Researcher: Oily and aromatic side chains on a set of strands, bordered by acidic and basic groups: a binder for this site has to cover the former without stranding the latter away from water. The target is an SCP2 domain-containing protein from Pseudomonadota, possibly just one domain of it, and the binder is a 68-residue minibinder.

Target sequence: MAVVDAMGDWGHRWVTTQATMAHLDVKLLMWNMRRKINPDPMPRRRSIIQIIYRDLSLQSRNWWLIAEPGRDVDLCLVDPGFDVDLYITTDLRTMTEVWMGYRPIAGAIDGGSLVLVGNRELEATFQTWLGASRYAAMEKCVA

Starting binder: SDEAVREARARKLAEQFGITDPEEVSTVVSVLLRAAKGGYENETGAERRSRKRAREIMRNAIRRQAEQ

The predicted pose of the binder on its target:
Amino acid sequence: MAVVDAMGDWGHRWVTTQATMAHLDVKLLMWNMRRKINPDPMPRRRSIIQIIYRDLSLQSRNWWLIAEPGRDVDLCLVDPGFDVDLYITTDLRTMTEVWMGYRPIAGAIDGGSLVLVGNRELEATFQTWLGASRYAAMEKCVA
Amino acid sequence: SDEAVREARARKLAEQFGITDPEEVSTVVSVLLRAAKGGYENETGAERRSRKRAREIMRNAIRRQAEQ
Repeated sequence: MAVVDAMGDWGHRWVTTQATMAHLDVKLLMWNMRRKINPDPMPRRRSIIQIIYRDLSLQSRNWWLIAEPGRDVDLCLVDPGFDVDLYITTDLRTMTEVWMGYRPIAGAIDGGSLVLVGNRELEATFQTWLGASRYAAMEKCVA
Repeated sequence: SDEAVREARARKLAEQFGITDPEEVSTVVSVLLRAAKGGYENETGAERRSRKRAREIMRNAIRRQAEQ
């Protein structure tokens, strides 16, 4: 418990002392998000999710999550060459707020700051498989 | 859940990529709507070529926006 929380706390403290906050914030976000991905509702096959942060420069704009049954989720900054099952277009603030539980996903989608296009199962279960930071509400009795 | 809603979201994605050519928009939207059916099993060669073209259109659009 303390080690996992301290690792998250260490990352937070480390990033907040950096001079170039926006770029480092996306790397910290993506690293933490990848670790918290819940594969349970995802298809029983490889799923490729591309996240595009339209407000960031090319070097930090495009991220790929590679989820395969029985394997840890991979995170790539370079196009892995696989066909994409779900495109997510957003901005860094929106995704951060959604992941941390400060902004409802439905509201972000309705307002247009978060757009999901692709596989229906991945779209429908986004809230569940995205996971959440320790500040988001957690369902207690997940069957 | 509504096909019309899914089509509108696909069009919005194309718009956010800055894709304005009607043929390119049509290609991207049709491929995204087909992908909603859960994967690429039993995909024809023509469908695979269309999916790869849509991916290339989107990749190029992202590069163009980054160079501005």

Modeller: Every structure and binding effect here is computed, and none is measured. The best design so far is the template, against which each candidate is compared. Initially that is the starting binder, which has no reliable predicted placement on the target.

Researcher: Assume R9M/A36S/G38P is introduced. Is binding predicted to drop?

Modeller: Yes, it is. The changes remove a charge from the binder's first helix, add a hydroxyl to its second and stiffen a loop. Neither design docks convincingly, so contacts cannot explain the drop.

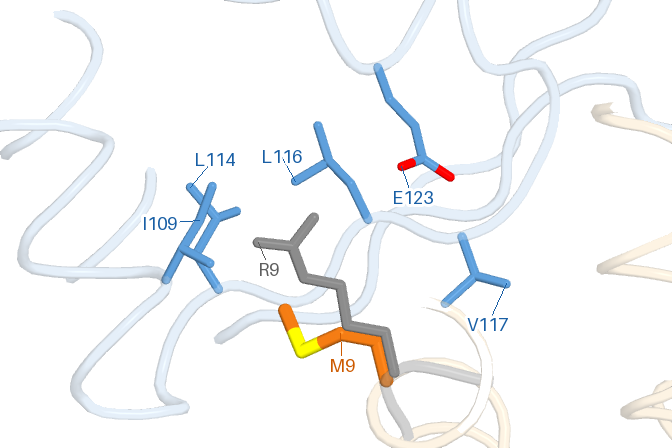
R9M near target Ile109, Leu116, Val117 and Glu123, with the old side chain gray, the new one orange and target residues blue. Each close-up shows one of several predicted models, with close polar atoms joined by dashes; a bond that most other predictions lack is treated as absent in the text.

Researcher: After R9W, does the binder bind more or less avidly?

Modeller: Less avidly, the prediction says. Tryptophan offers a broad aromatic face in place of arginine's charge, but the binder still finds no definite position.

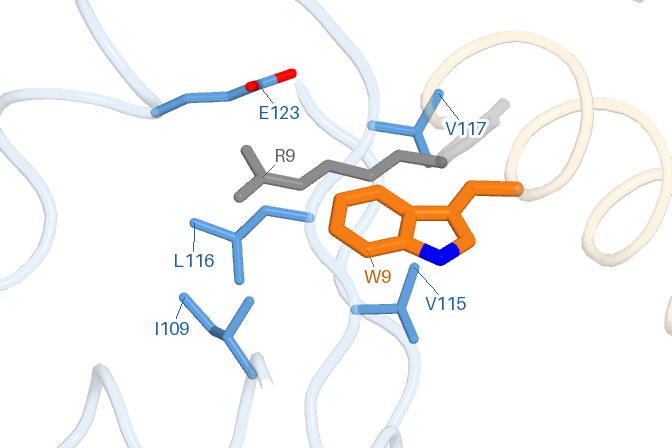
R9W with target Ile109, Val115, Leu116, Val117 and Glu123.

Researcher: Does A10W/A36T/R59Y outperform the template?

Modeller: No, it is predicted to underperform. It puts aromatic rings on the first and third helices and a branched side chain on the second. Placement stays uncertain, and no change can be singled out.

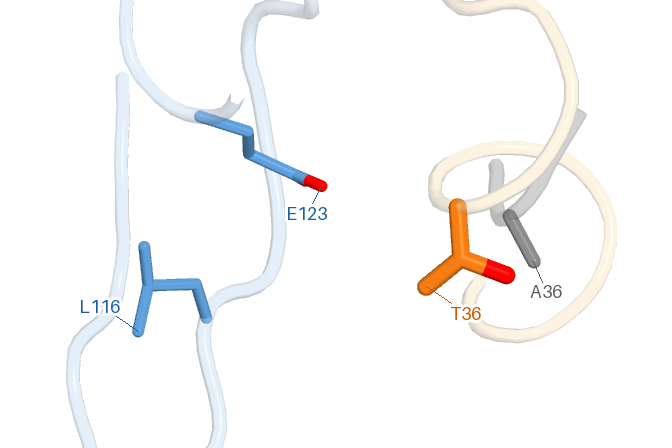
A36T with target Leu116 and Glu123, the old binder overlaid on the new pose.

Researcher: Suppose R9E reverses the charge at binder position 9. Should binding fall?

Modeller: Yes, it is predicted to fall, again with no dependable structure to explain why. Neither an acid nor an aromatic ring improves on arginine here, and the starting binder remains the template.

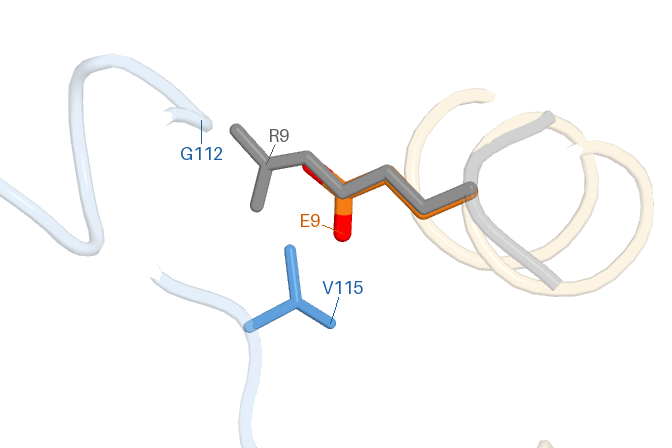
R9E with target Gly112 and Val115, the old binder overlaid on the new pose.

Researcher: With K12S, is binding tighter or looser?

Modeller: Tighter, as modelled, and this becomes the template. The binder now takes up a definite position, yet Ser12, on its first helix, makes no lasting contact with the target. Any benefit from shedding the long, positive lysine is presumably indirect.

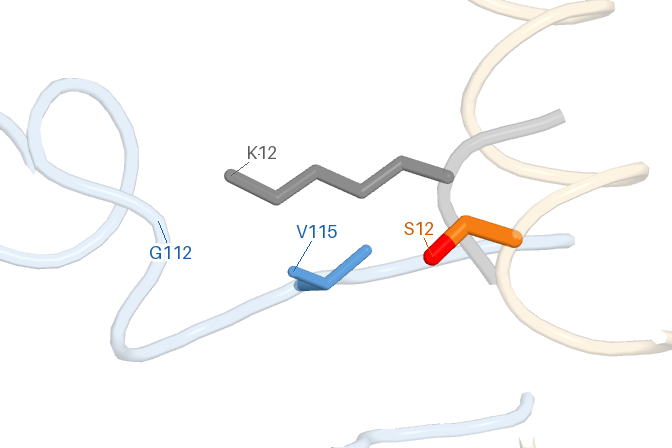
K12S with target Gly112 and Val115.

Researcher: Is it fair to say A10G/L32Y/A36L beats that template?

Modeller: No, it is predicted to do far worse. In the template, binder Ala10 grazes target Val117, Leu32 rests against target Tyr87 and Val117, and the backbone of Ala36 hydrogen-bonds to that of target Arg120. The candidate loses its defined placement. Glycine may loosen the first helix, or the larger residues may crowd the second, but these effects cannot be separated.

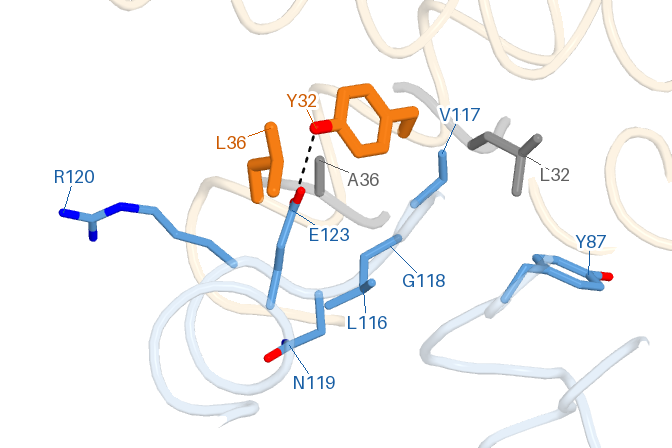
L32Y and A36L with target Tyr87, Val117, Asn119 and Arg120.

Researcher: If R6W/R59Y/Q65T goes in, is binding expected to weaken?

Modeller: Yes, greatly. Binder Arg6 forms a salt bridge with target Glu123 and lies against target Arg120 despite their like charges. On the third helix, Arg59 pairs with target Asp79, while Gln65 brushes target Leu58 and Arg61. Neutral aromatics cannot replace those ion pairs, which may be why the candidate no longer docks reliably.

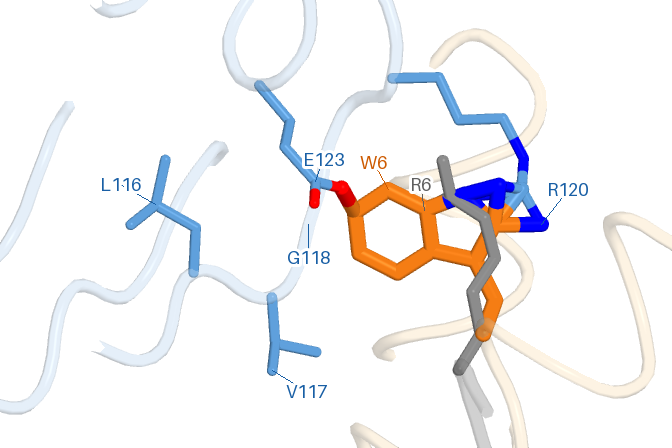
R6W with target Val117, Gly118, Arg120 and Glu123.

Researcher: Does R51M make the binder more or less avid?

Modeller: Far less avid, by prediction. Binder Arg51, on the third helix, forms a salt bridge with Asp83 in a target loop. Methionine keeps much of the length but has no charge, and the placement becomes uncertain. Since this is a lone change, it suggests that the ion pair helps anchor the binder.

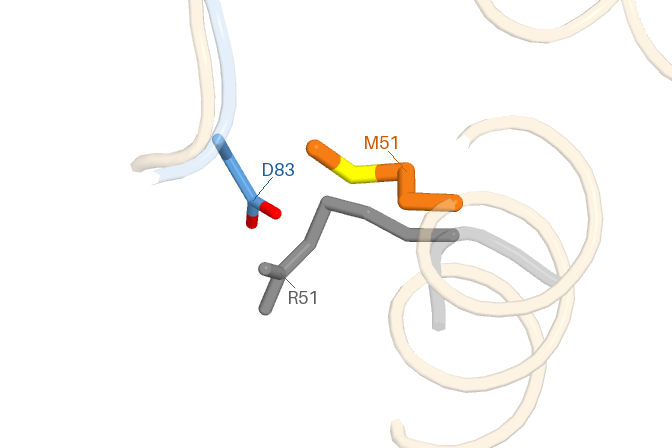
R51M with target Asp83.

Researcher: Does P22D/L32M/A36D do better than the template?

Modeller: Yes, it is predicted to, and all three second-helix changes are carried forward. Binder position 22 stays off the target, while Met32 covers target Tyr87 and Val117 as leucine did. Where Ala36 offered a backbone hydrogen bond, Asp36 lies against target Arg120, bonds to its backbone and pairs with its charge. Binder Arg6 also gains a hydrogen bond to the target's Gly118 backbone, and the backbone of binder Ala35 gains one to target Asn119. An acid beside arginine is a plausible benefit, though the credit belongs to the set.

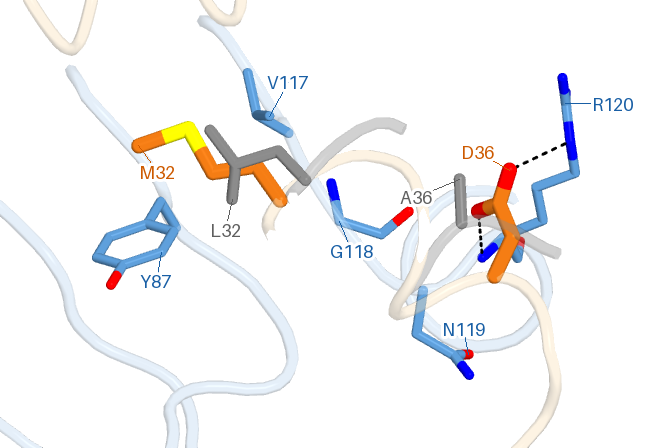
A36D and L32M with target Tyr87, Val117, Gly118, Asn119 and Arg120.

Researcher: Assume A10M is added. Does predicted binding drop?

Modeller: Yes, steeply. Binder Ala10 only just reaches target Val117, and with methionine the complex has no dependable arrangement. I infer that the light contact marks a gap too tight for a long side chain.

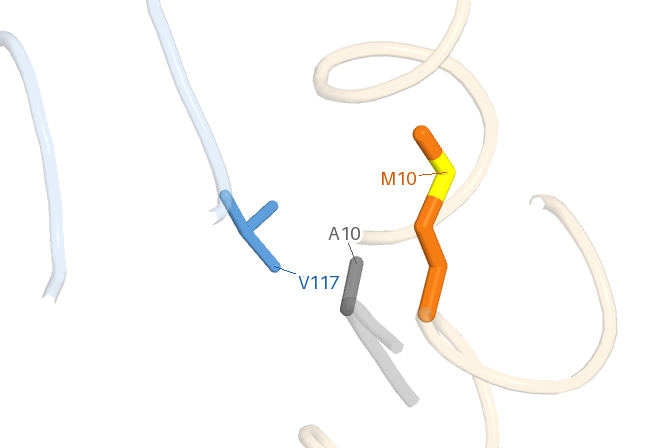
A10M with target Val117.

Researcher: After F17L, is the hold stronger or weaker?

Modeller: Weaker, in the prediction. Both side chains, on the binder's first helix, sit against target Ile52. Binder Leu13 even gains contact with target Thr89 and Val117, and binder Gln16 hydrogen-bonds to Thr89. Those additions do not explain a loss, but the broader phenylalanine ring may cover Ile52 better.

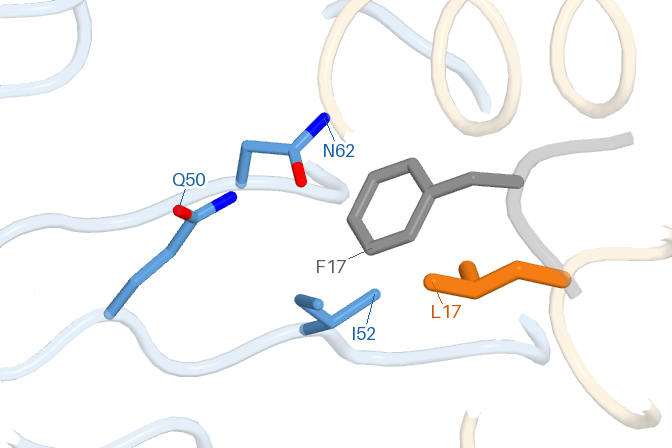
F17L with target Gln50, Ile52 and Asn62.

Researcher: Is L13F an improvement on the template?

Modeller: No, it is predicted to fall short. Binder Leu13 lies against target Tyr87, and phenylalanine reaches Val117 as well. One turn away, binder Arg9 leaves target Val115, forming a hydrogen bond to the target's Leu116 backbone and a salt bridge with Glu123. The larger ring may force a less favorable fit despite the new contacts.

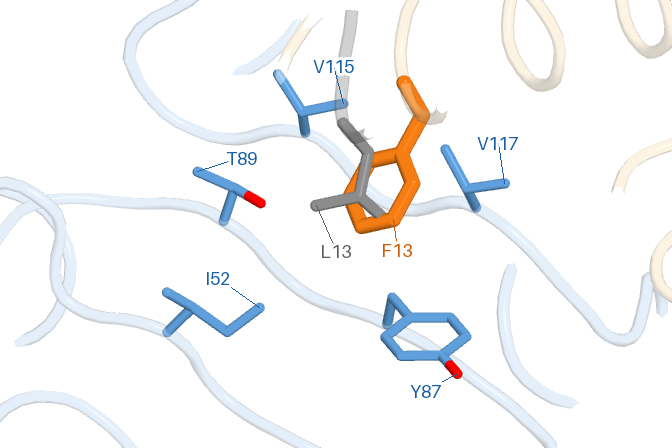
L13F with target Ile52, Tyr87, Thr89, Val115 and Val117.

Researcher: Suppose V31Q is made. Is binding expected to decline?

Modeller: No, it is expected to rise sharply, and this becomes the template. Neither residue at binder position 31 keeps contact with the target, so the interface does not explain the gain. Glutamine suits a helix better than beta-branched valine does, and might steady the second helix right beside Met32.

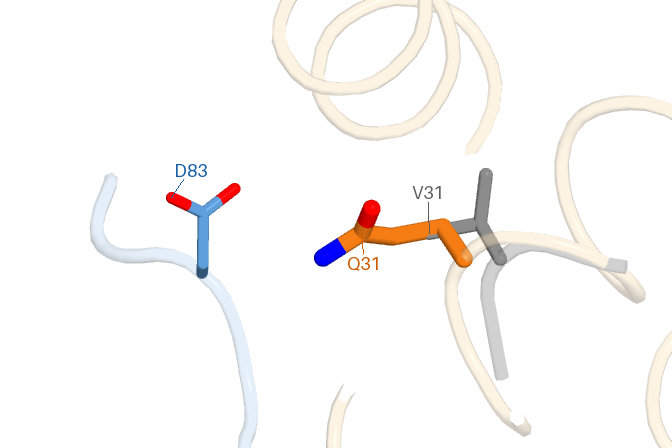
V31Q with target Asp83.

Researcher: With Y40L, does avidity go up or down?

Modeller: Down, as computed. Tyr40, in a binder loop, skims target Asp83, and leucine loses that touch. Tyrosine's reach and polar tip may suit this acidic edge better, though so faint a contact is thin evidence.

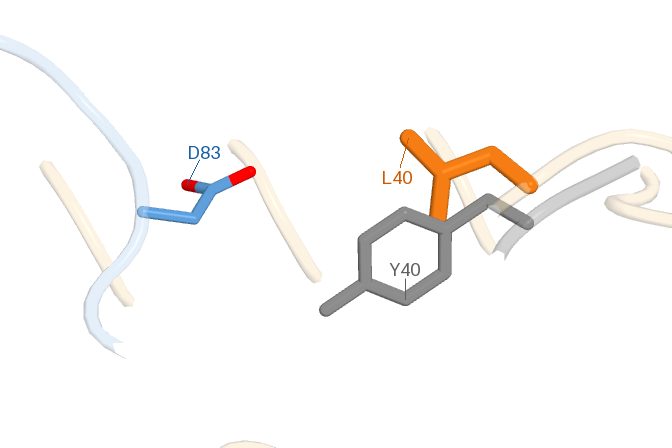
Y40L with target Asp83.

Researcher: Does S12K/Q16H/A46E outdo the template?

Modeller: No, its predicted binding is weaker. Binder positions 12 and 46 stay clear of the target before and after. Gln16 lightly touches target Thr89, whereas His16 leans against target Arg54. That swap is the visible difference, but it cannot be separated from the other changes.

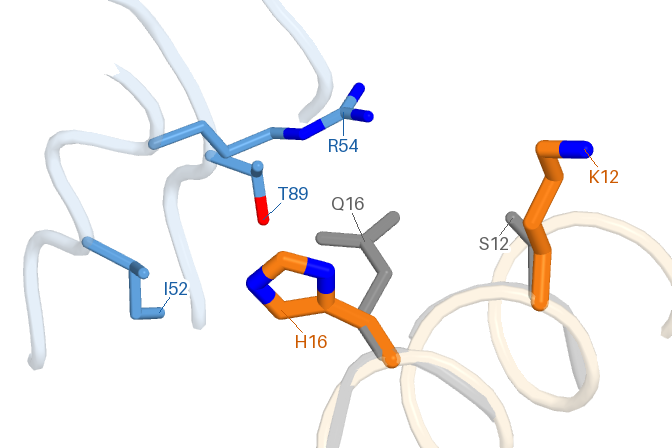
Q16H and S12K with target Ile52, Arg54 and Thr89.

Researcher: If L13Y is introduced, should binding drop?

Modeller: Yes, a large drop is predicted. Leucine meets target Tyr87, while tyrosine also reaches Ile52, Ile88 and Thr89 and hydrogen-bonds to the Gln50 backbone. Binder Gln65 gains contact with target Leu58, but binder Met32 loses target Val117 and binder Met58 loses Tyr87. As with phenylalanine, a bigger residue seems to gain contacts of its own while displacing its neighbors.

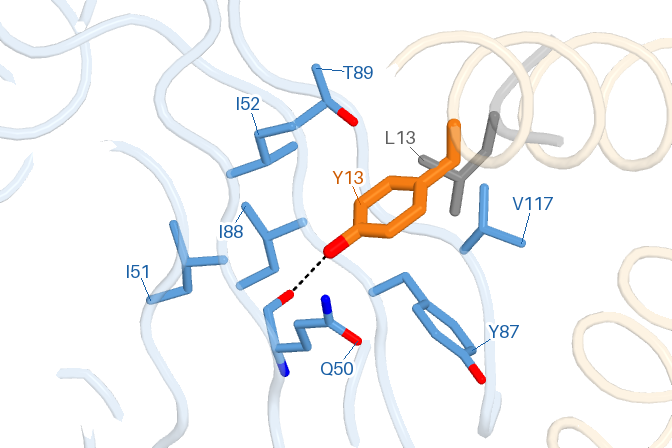
L13Y with target Gln50, Ile52, Tyr87, Ile88, Thr89 and Val117.

Researcher: After S12K/E41A/E67Q, is binding more or less avid?

Modeller: Apparently neither, as the prediction is about level, so the template stays. None of these binder positions holds a contact before or after, although binder Arg55 gains a hydrogen bond to the target's Gly81 backbone. Lysine's return is tolerated in this company, which suggests that the earlier benefit of serine depends on context.

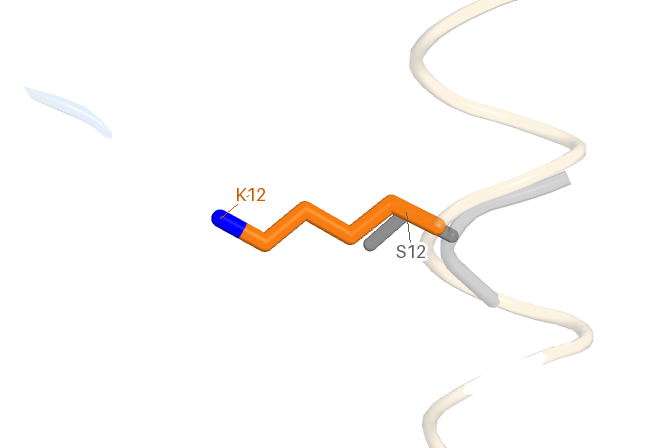
S12K, with no target residue near enough to draw.

Researcher: Does E67Q alone outperform the template?

Modeller: No, it is predicted to be on par and is not kept. Binder position 67, at the end of the third helix, is away from the target with either residue. Binder Glu3 picks up a salt bridge with target Arg120, without evident benefit.

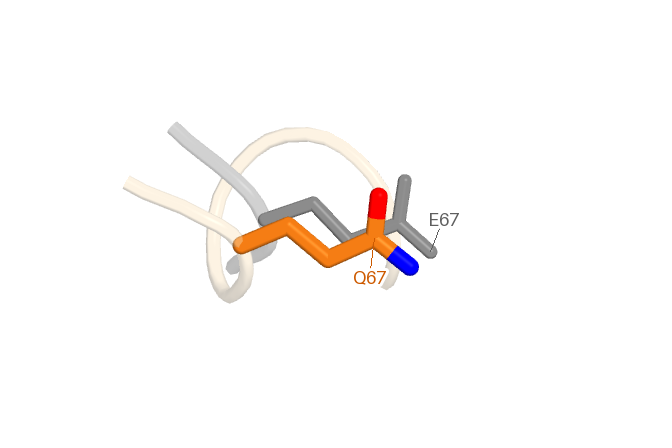
E67Q, with no target residue within drawing range.

Researcher: Which design is best overall?

Modeller: The one carrying K12S/P22D/V31Q/L32M/A36D. It is predicted to bind far better than the starting binder, with a confidently modelled interface.

Final binder: SDEAVREARARSLAEQFGITDDEEVSTVVSQMLRADKGGYENETGAERRSRKRAREIMRNAIRRQAEQ

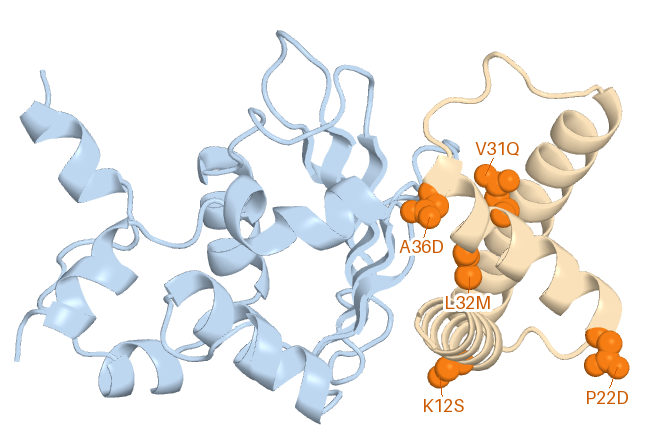
The final complex, with the target pale blue, the binder pale orange and side chains that differ from the start as orange spheres.

Researcher: What does this target want from a binder?

Modeller: The predictions favor a well-fitted hydrophobic center on the target's strands. Binder Leu13, Met32 and Met58 gather around target Tyr87, with Met32 also on Val117. Binder Phe17 covers target Ile52, Ile62 meets target Trp64, and Arg9 lies along target Val115. Size matters, with alanine preferred at binder position 10, leucine at 13 and an aromatic ring at 17.

Around that center, they favor complementary charges. Binder Arg51 pairs with target Asp83, Asp2 with target Arg120, and Arg6 with target Glu123 while also bonding to the Gly118 backbone. Binder Asp36 arrives in a successful set, but its pairing with Arg120 is not among the final design's main contacts. Glutamine at binder position 31 and tyrosine at 40 are also favored, despite little or no direct contact.

The predictions argue against removing the charge at binder position 51, enlarging 10 or 13, or shrinking 17. They also caution against judging a change by its new contacts alone, since added contacts here repeatedly accompany weaker predicted binding.